Mutational analysis of a minibinder against the Hemocin immunity protein

The binder covered a surface of the Hemocin immunity protein from Aggregatibacter in which nonpolar side chains from helices and strands lay among polar and charged loops. The binder itself was a three-helix protein of 65 residues. All structures and binding outcomes described here were predicted, with no affinity measurements behind them.

Target sequence: MNGVLGPHEGKELALMLNHKKNVALFNNDLGIPAEFFPYIEQGIFVVLEQANEIYVSTDDFALINFIVYRKGYEVQAEKLRHLLAEGATDFIPEIEREIGRILGYNEQDIEFYLVNLEQHLKRREEL

Starting binder sequence: QKHFSFFHYRFLQILILRLAKKLKSKKAKKLFKYYAKEAFKILRKNPDEAFSYLAEIFEEVLKSE

Co-folded model of the target and the binder:
Amino acid sequence: MNGVLGPHEGKELALMLNHKKNVALFNNDLGIPAEFFPYIEQGIFVVLEQANEIYVSTDDFALINFIVYRKGYEVQAEKLRHLLAEGATDFIPEIEREIGRILGYNEQDIEFYLVNLEQHLKRREEL
Amino acid sequence: QKHFSFFHYRFLQILILRLAKKLKSKKAKKLFKYYAKEAFKILRKNPDEAFSYLAEIFEEVLKSE
Repeated sequence: MNGVLGPHEGKELALMLNHKKNVALFNNDLGIPAEFFPYIEQGIFVVLEQANEIYVSTDDFALINFIVYRKGYEVQAEKLRHLLAEGATDFIPEIEREIGRILGYNEQDIEFYLVNLEQHLKRREEL
Repeated sequence: QKHFSFFHYRFLQILILRLAKKLKSKKAKKLFKYYAKEAFKILRKNPDEAFSYLAEIFEEVLKSE
């Protein structure tokens, strides 16, 4: 299988500025890269939050996704938000494929990651 | 700077939430999620180590339930 792990890593802004990527996904662990904020402030990019669980008082439980999308891609951003919630506790390959397509990954890289992920799930047997 | 792809973070989120659902008490779920968040830091260095860490934390929390 030919593909690479993390093919957009470190390139998300450049890909979005070139219109090769219209929706990016970050989270509250690493945050949104600082280079995005001028474009968010100008309204060129918009942020949509997605959380699968209500934040609890101990600040450490909130797994919050940040969907950063080019203005005009609200339909794709909302679909991504729905897919992230729908697949929150189960590995459903077609949900992950649709997520990857919205994020602008090519099919080879999506399948490479899914095969890798399935191997990890099988080894743990806890899912 | 190297960052892991969305798929690595997505997988870890699925694992954490799925394991948390297997715990019965609200207190155990909170405790597990609290320690499990360290797995994101381990993931950046070694995905297999992050998954092993989650299994260890889950077993410890489950025993205390």

Initially, the binder's first helix made most of the contacts, placing F6, F7 and F11 against largely hydrophobic patches and pairing R10 with the target's E96. Its second helix reached the target's D29 and D60, and its third met the target's H120 and R124. In each round, a script mutated the best binder so far, the incumbent, and the variant was compared with it.

Round 1 introduced F7Y and K33I, which together were predicted to be beneficial. The binder's F7 had rested against the target's Y105, I110 and Y113. Tyrosine lay against the target's E96, Y113 and L117 and hydrogen-bonded to the backbone at E96 and G100, suggesting that this site could satisfy a hydroxyl while accommodating a ring. I33 touched the target's F61, as lysine had. Both mutations were carried forward, with their separate contributions unresolved.

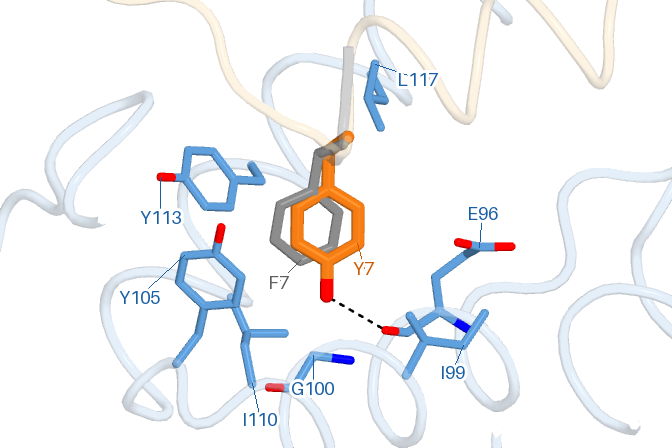
F7Y near target residues E96, G100, Y113 and L117, with the old side chain gray, the new one orange and the target's residues blue. These views use one predicted model apiece and draw its polar contacts as dashes; some don't hold up in repeat predictions, and the text doesn't count them.

In round 2, D48E and F51E in the third helix were expected to hurt. The binder's D48 had hydrogen-bonded to the target's H120 and formed a salt bridge with R123, whereas the longer glutamate found no stable partner. At binder position 51, ring packing on the target's H120 gave way to a salt bridge with R124, which apparently did not make up for the losses. The incumbent stayed.

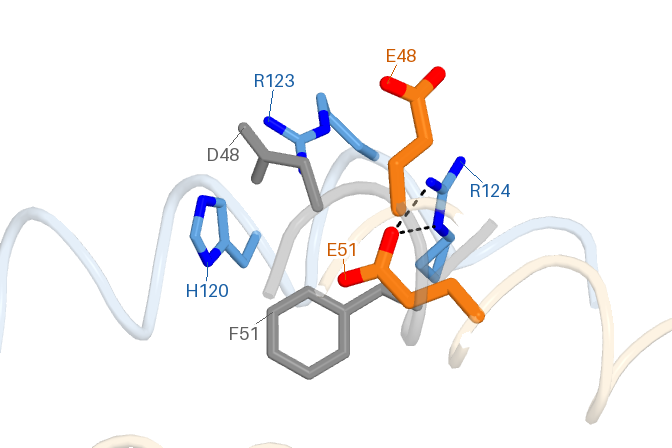
D48E and F51E beside the target's H120, R123 and R124.

The pair L17V and R44L, tested in round 3, was computed to be unfavorable. The binder's L17 had reached the target's N52, I54, Y55, L63 and A88, but the shorter valine met only T89. L44 preserved contact with the target's L30 while giving up arginine's salt bridge to D29. Either loss could have been responsible, and neither mutation was kept.

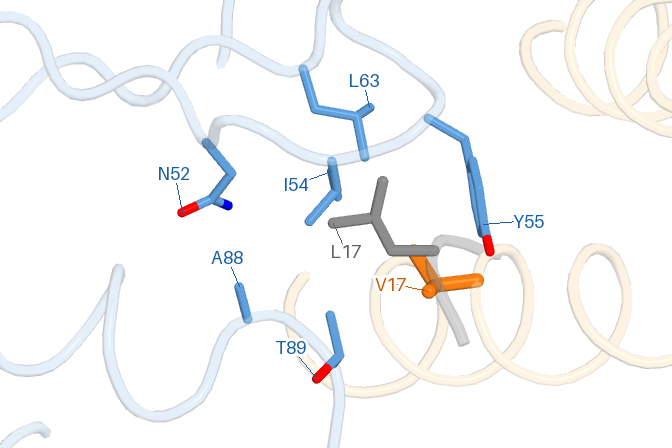
L17V among the target's N52, I54, Y55, L63, A88 and T89.

Round 4 combined F6M with Y9I and was predicted to be deleterious. The binder's F6 had fitted against the target's L25, I99 and L103, of which methionine retained only L25. Isoleucine at binder position 9 touched the target's N27 in place of D29. Flexible or branched side chains may have covered this surface less well than rings, and the variant was discarded.

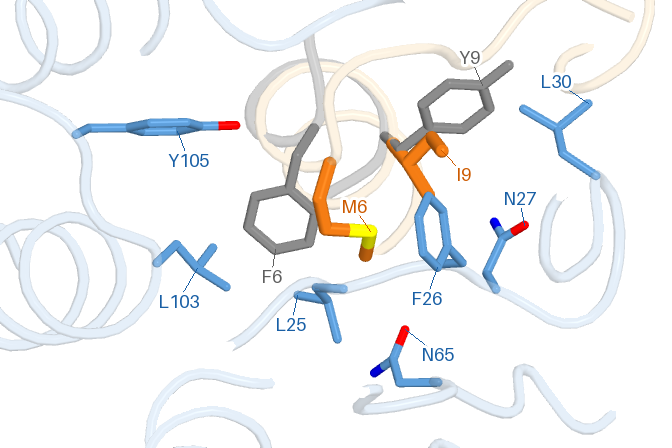
F6M and Y9I with the target's L25, N27, L103 and Y105.

R10Q and K30R, in round 5, were computed to be strongly unfavorable. The complex could not be placed reliably, so no new contacts could be assigned. The binder's R10 had formed a salt bridge with the target's E96, hydrogen-bonded to the G87 backbone and leaned on L84, while its K30 had only grazed the target's T58. Loss of arginine's charge and reach was the likelier cause. The incumbent was retained.

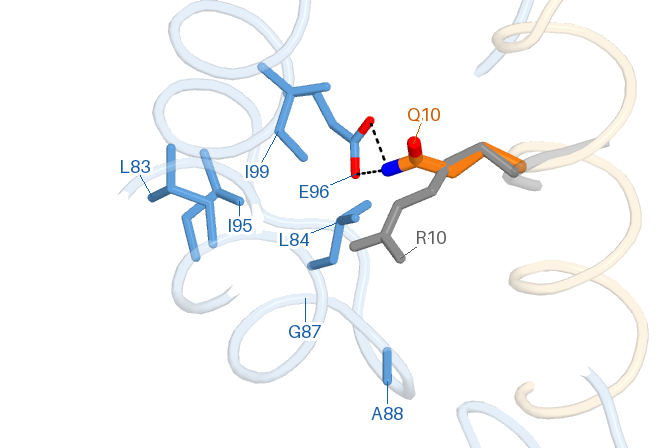
R10Q near the target's L84, G87 and E96.

Round 6 tested I16V and D48A, and the result was predicted to be neutral. Neither residue at binder position 16 engaged the target consistently. A48 gave up the bonds to the target's H120 and R123 and only brushed R124, while the binder's K22 picked up the target's L127. The aspartate therefore seemed dispensable in this setting, although the incumbent was not replaced.

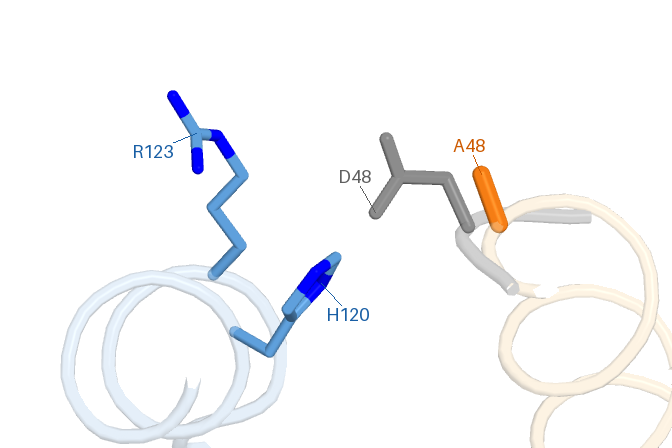
D48A opposite the target's H120 and R123.

In round 7, R10V with D48S was expected to hurt severely. Again no dependable binding arrangement emerged. Valine could supply neither the charge that had matched the target's E96 nor a side-chain hydrogen bond to its backbone. Since removal of the binder's D48 had just been tolerated, this result and round 5 both pointed to R10 as an anchor. The pair was rejected.

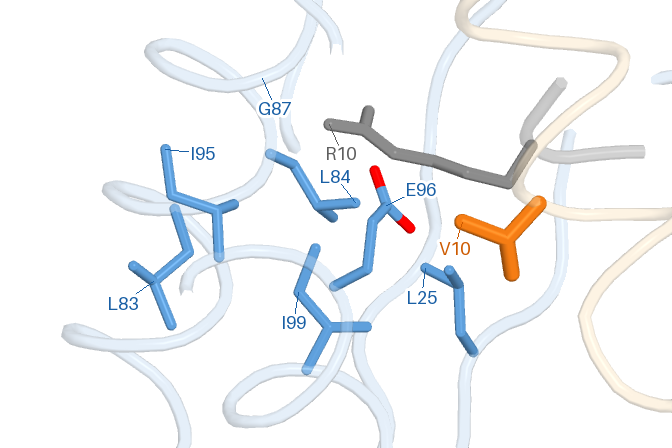
R10V surrounded by the target's L84, G87, E96 and I99.

H3I and K30E followed in round 8 and were expected to help. The binder's H3 had skimmed the target's L5, and isoleucine made no lasting contact. E30 settled against the target's V56, where lysine had merely approached T58. The binder's F6 also gained the target's Y113, and its Y7 gained the target's L5 and N116. These modest changes did not clearly explain the benefit, but both mutations entered the incumbent.

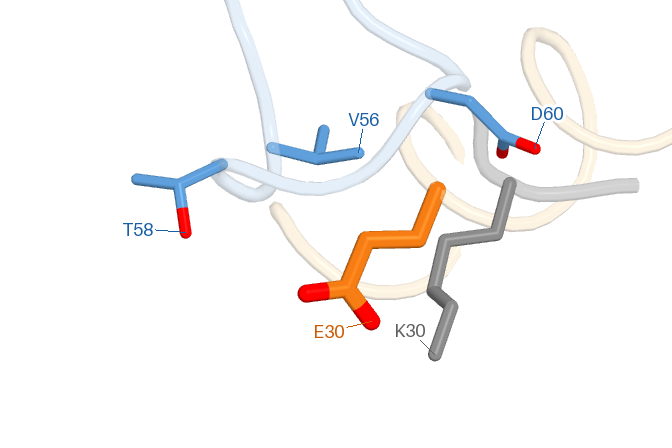
K30E beside the target's V56, T58 and D60.

For round 9, L17S and I33L were predicted to be deleterious. S17 hydrogen-bonded to the target's A88 backbone and touched T89, but lost leucine's packing against N52, I54 and L63. L33 moved from the target's F61 to I54 and T58. As in round 3, the result was consistent with a need for nonpolar bulk at binder position 17, although neither round isolated it. The incumbent stood.

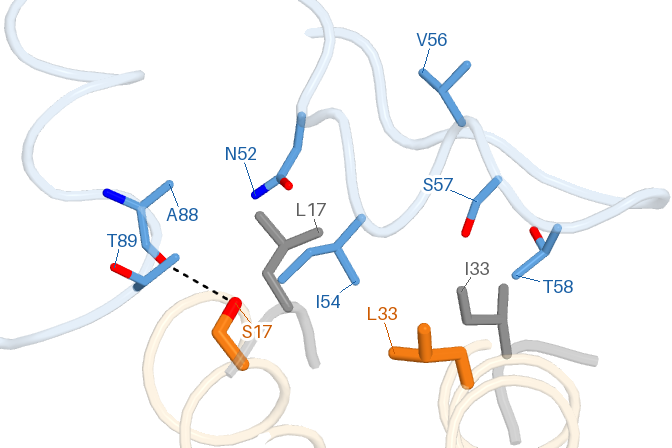
L17S and I33L with the target's N52, I54, T58, A88 and T89.

Round 10 brought F11I and K21L, which were computed to make little difference. The binder's F11 had contacted the target's L117, H120 and L121, while isoleucine exchanged L121 for Y113. L21 rested on the target's T89 as lysine had. The binder shifted on the surface, and its R10 lost the bond to the target's G87. An aliphatic residue thus seemed tolerable at position 11 with some repositioning, but the variant was not adopted.

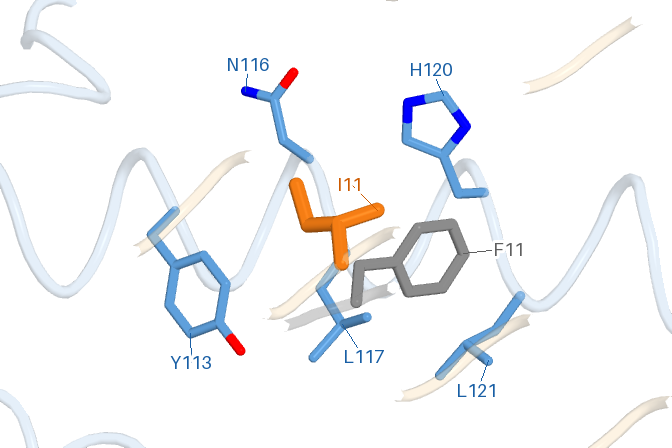
F11I against the target's Y113, L117, H120 and L121.

In round 11, I33Q and E59K were predicted to be highly beneficial. The binder's I33 had lain on the target's F61, whereas glutamine packed against Y55 and hydrogen-bonded to its backbone. At binder position 59, a glutamate close to the target's E126 became a lysine that formed a salt bridge with it. Both changes plausibly improved polar complementarity, and the binder's Y7 also regained its bond to the target's E96 backbone. This variant became the incumbent.

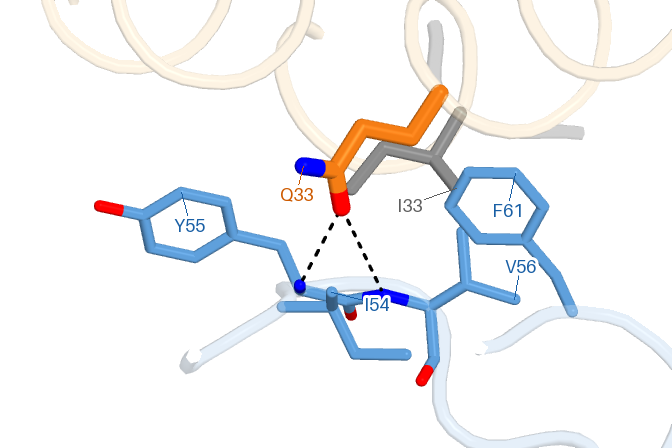
I33Q near the target's I54, Y55, V56 and F61.

Y9K and A20F were computed to be unfavorable in round 12. K9 formed a salt bridge with the target's E9 but abandoned tyrosine's packing on N27 and D29, and the binder's F6 lost its backbone bond to that same glutamate. The bulkier F20 met the target's I54 and V56 instead of Y55. The new ion pair may have come at the expense of fit, and the mutations were dropped.

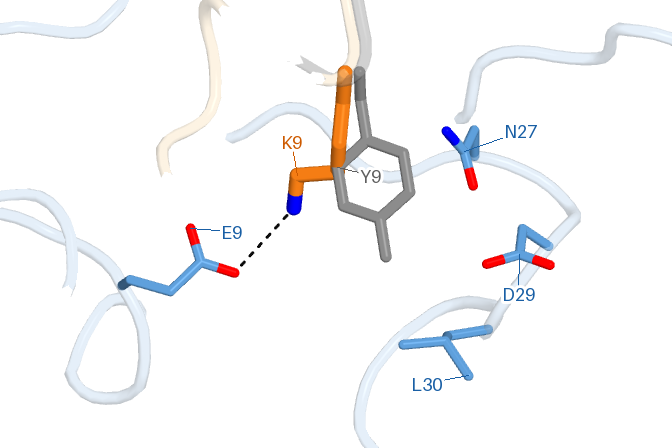
Y9K with the target's E9, N27, D29 and L30.

Round 13 paired Q13N with K29F, a combination expected to hurt considerably. The binder's Q13 had hydrogen-bonded to the target's N65, while the shorter asparagine bonded to Y55 instead. F29 left the target's Y55 for V56. The binder's F6 and Y7 also lost bonds to the target's E9 and E96, respectively, suggesting a disturbance along the first helix. The incumbent was unchanged.

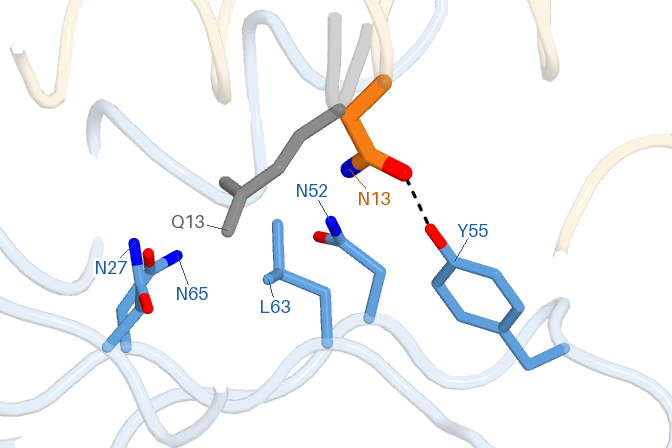
Q13N among the target's Y55, L63 and N65.

Q1M and K26E, in round 14, were predicted to be strongly deleterious. The binder's Q1 had only brushed the target's V4, and M1, K26 and E26 all lacked persistent contacts. Farther away, the binder's Y7 lost its hold on the target's E96. Local contacts did not account for so large an effect, and the pair was set aside.

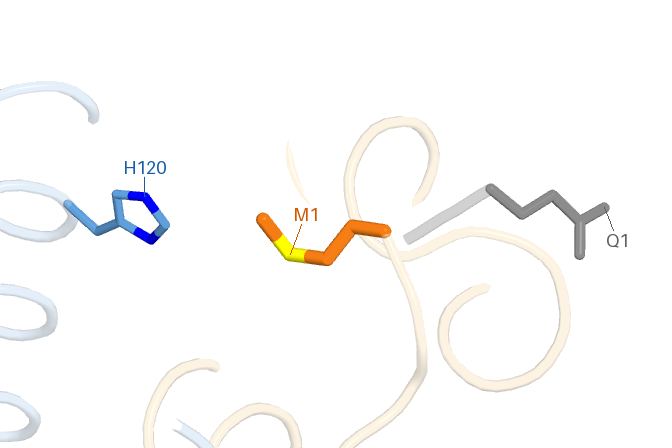
Q1M, with the old binder laid onto the new pose and the target's H120 drawn.

In round 15, F11Y and L15Y were computed to be markedly unfavorable. The binder's F11 had nestled among the target's F91, L117, H120 and L121, but tyrosine kept only L117. Y15 largely lost leucine's contact with the target's L127. Unlike at binder position 7, an added hydroxyl found no hydrogen-bond partner and may have suited this hydrophobic site poorly. Neither mutation was retained.

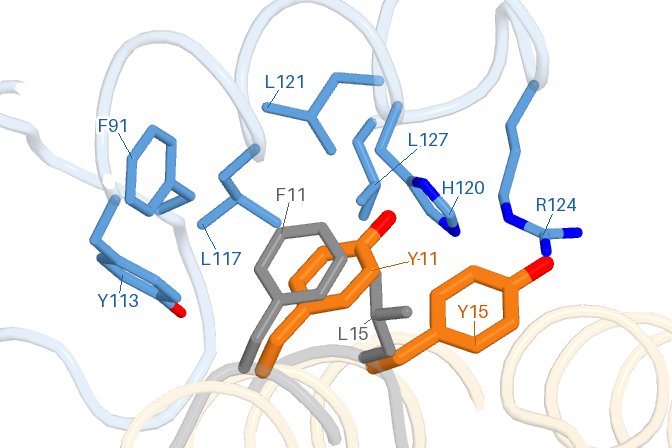
F11Y and L15Y facing the target's F91, L117, H120, L121 and L127.

Round 16 tested Q1M with Q33I and was expected to hurt. M1 again stayed clear of the target. I33 contacted the target's I54 and F61 in place of Y55, forfeiting the backbone hydrogen bond, and the binder's A20 and K29 also lost that tyrosine. This supported a role for glutamine at position 33, although Q1M could have contributed. The incumbent remained.

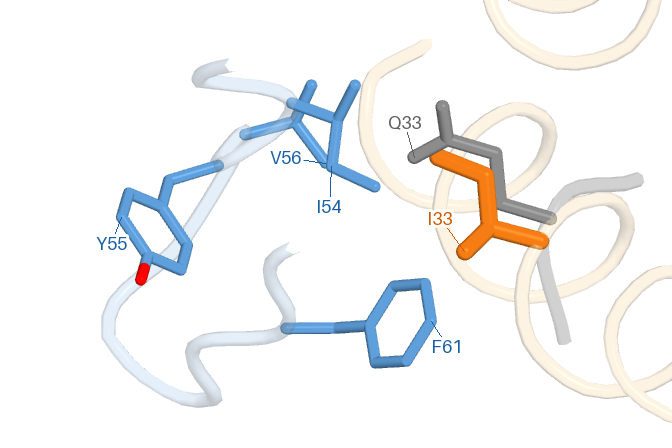
Q33I beside the target's I54, Y55, V56 and F61.

F51K and E56K were predicted in round 17 to be highly deleterious. The binder's F51 had covered the target's L117 and H120, whereas lysine lay against R124 and near the like-charged R123. Binder position 56 had no regular contact before or after. With round 2, this suggested that neither charge replaced the ring's packing, and that repulsion added to the cost here. The variant was rejected.

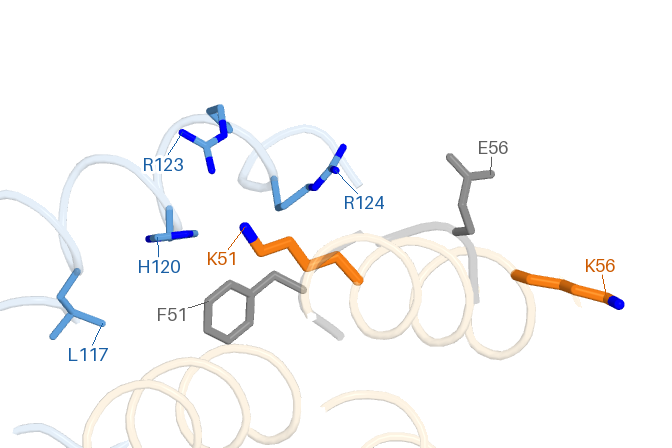
F51K and E56K with the target's L117, H120, R123 and R124.

Round 18 introduced F11L and F58Y, which were computed to be unfavorable. L11 maintained contact with the target's L117, H120 and L121 but did not reach F91. Y58 lost phenylalanine's contact with the target's E126. Because isoleucine had been tolerated at binder position 11 in an earlier incumbent, the penalty could not simply be assigned to losing that ring. Both mutations were discarded.

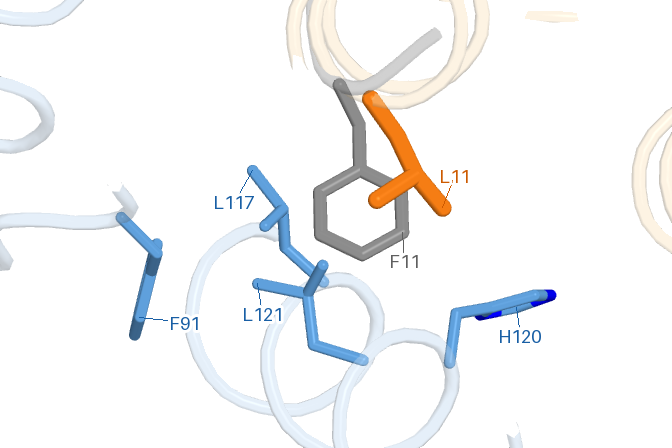
F11L among the target's F91, L117, H120 and L121.

In round 19, K29R and E30S were expected to hurt. The binder's R29 stayed against the target's Y55, as lysine had, but the short S30 withdrew from that ring and only grazed S57. The binder's K37 also lost its salt bridge to the target's D60. A looser fit of the second helix was a plausible cause, and the incumbent was kept.

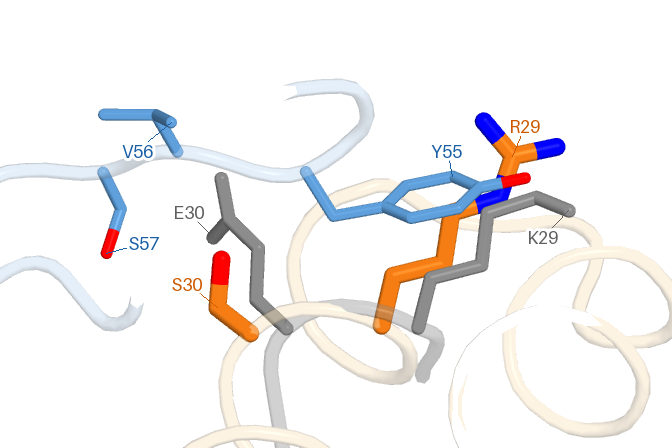
K29R and E30S near the target's Y55, V56 and S57.

The best design overall was the incumbent from round 11, which differed from the start by H3I, F7Y, K30E, K33Q and E59K. It was predicted to be far more favorable than the starting binder, and its interface was modelled with confidence.

Final binder sequence: QKIFSFYHYRFLQILILRLAKKLKSKKAKELFQYYAKEAFKILRKNPDEAFSYLAEIFKEVLKSE

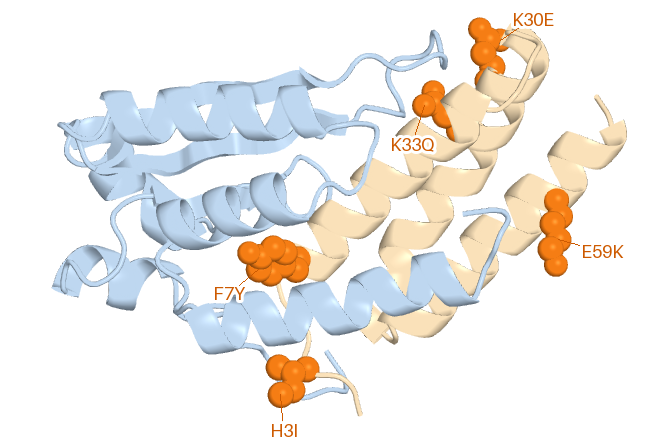
The whole final complex, with the target pale blue, the binder pale orange and side chains that differ from the start shown as orange spheres.

Although mutations were always tested in pairs, the predictions favored a consistent pattern. On the binder's first helix, they favored R10 against the target's E96 and nearby backbone, Y7 bonding to the target's E96 and G100 backbone, and Q13 reaching the target's N65. Around these they favored rings at binder positions 6 and 9, a nonpolar residue at 11, preferably phenylalanine, and leucine at 17. On the other helices, they favored Q33 and long side chains at 29 and 30 around the target's Y55, F51 over the target's L117 and H120, and K37, R44 and K59 opposite the target's D60, D29 and E126, respectively. The computed outcomes argued against replacing the binder's R10, shortening its residues 13 or 17, placing tyrosine at 11 and 15 together, or trading the ring at 9 or 51 for a charge, even one that formed a salt bridge.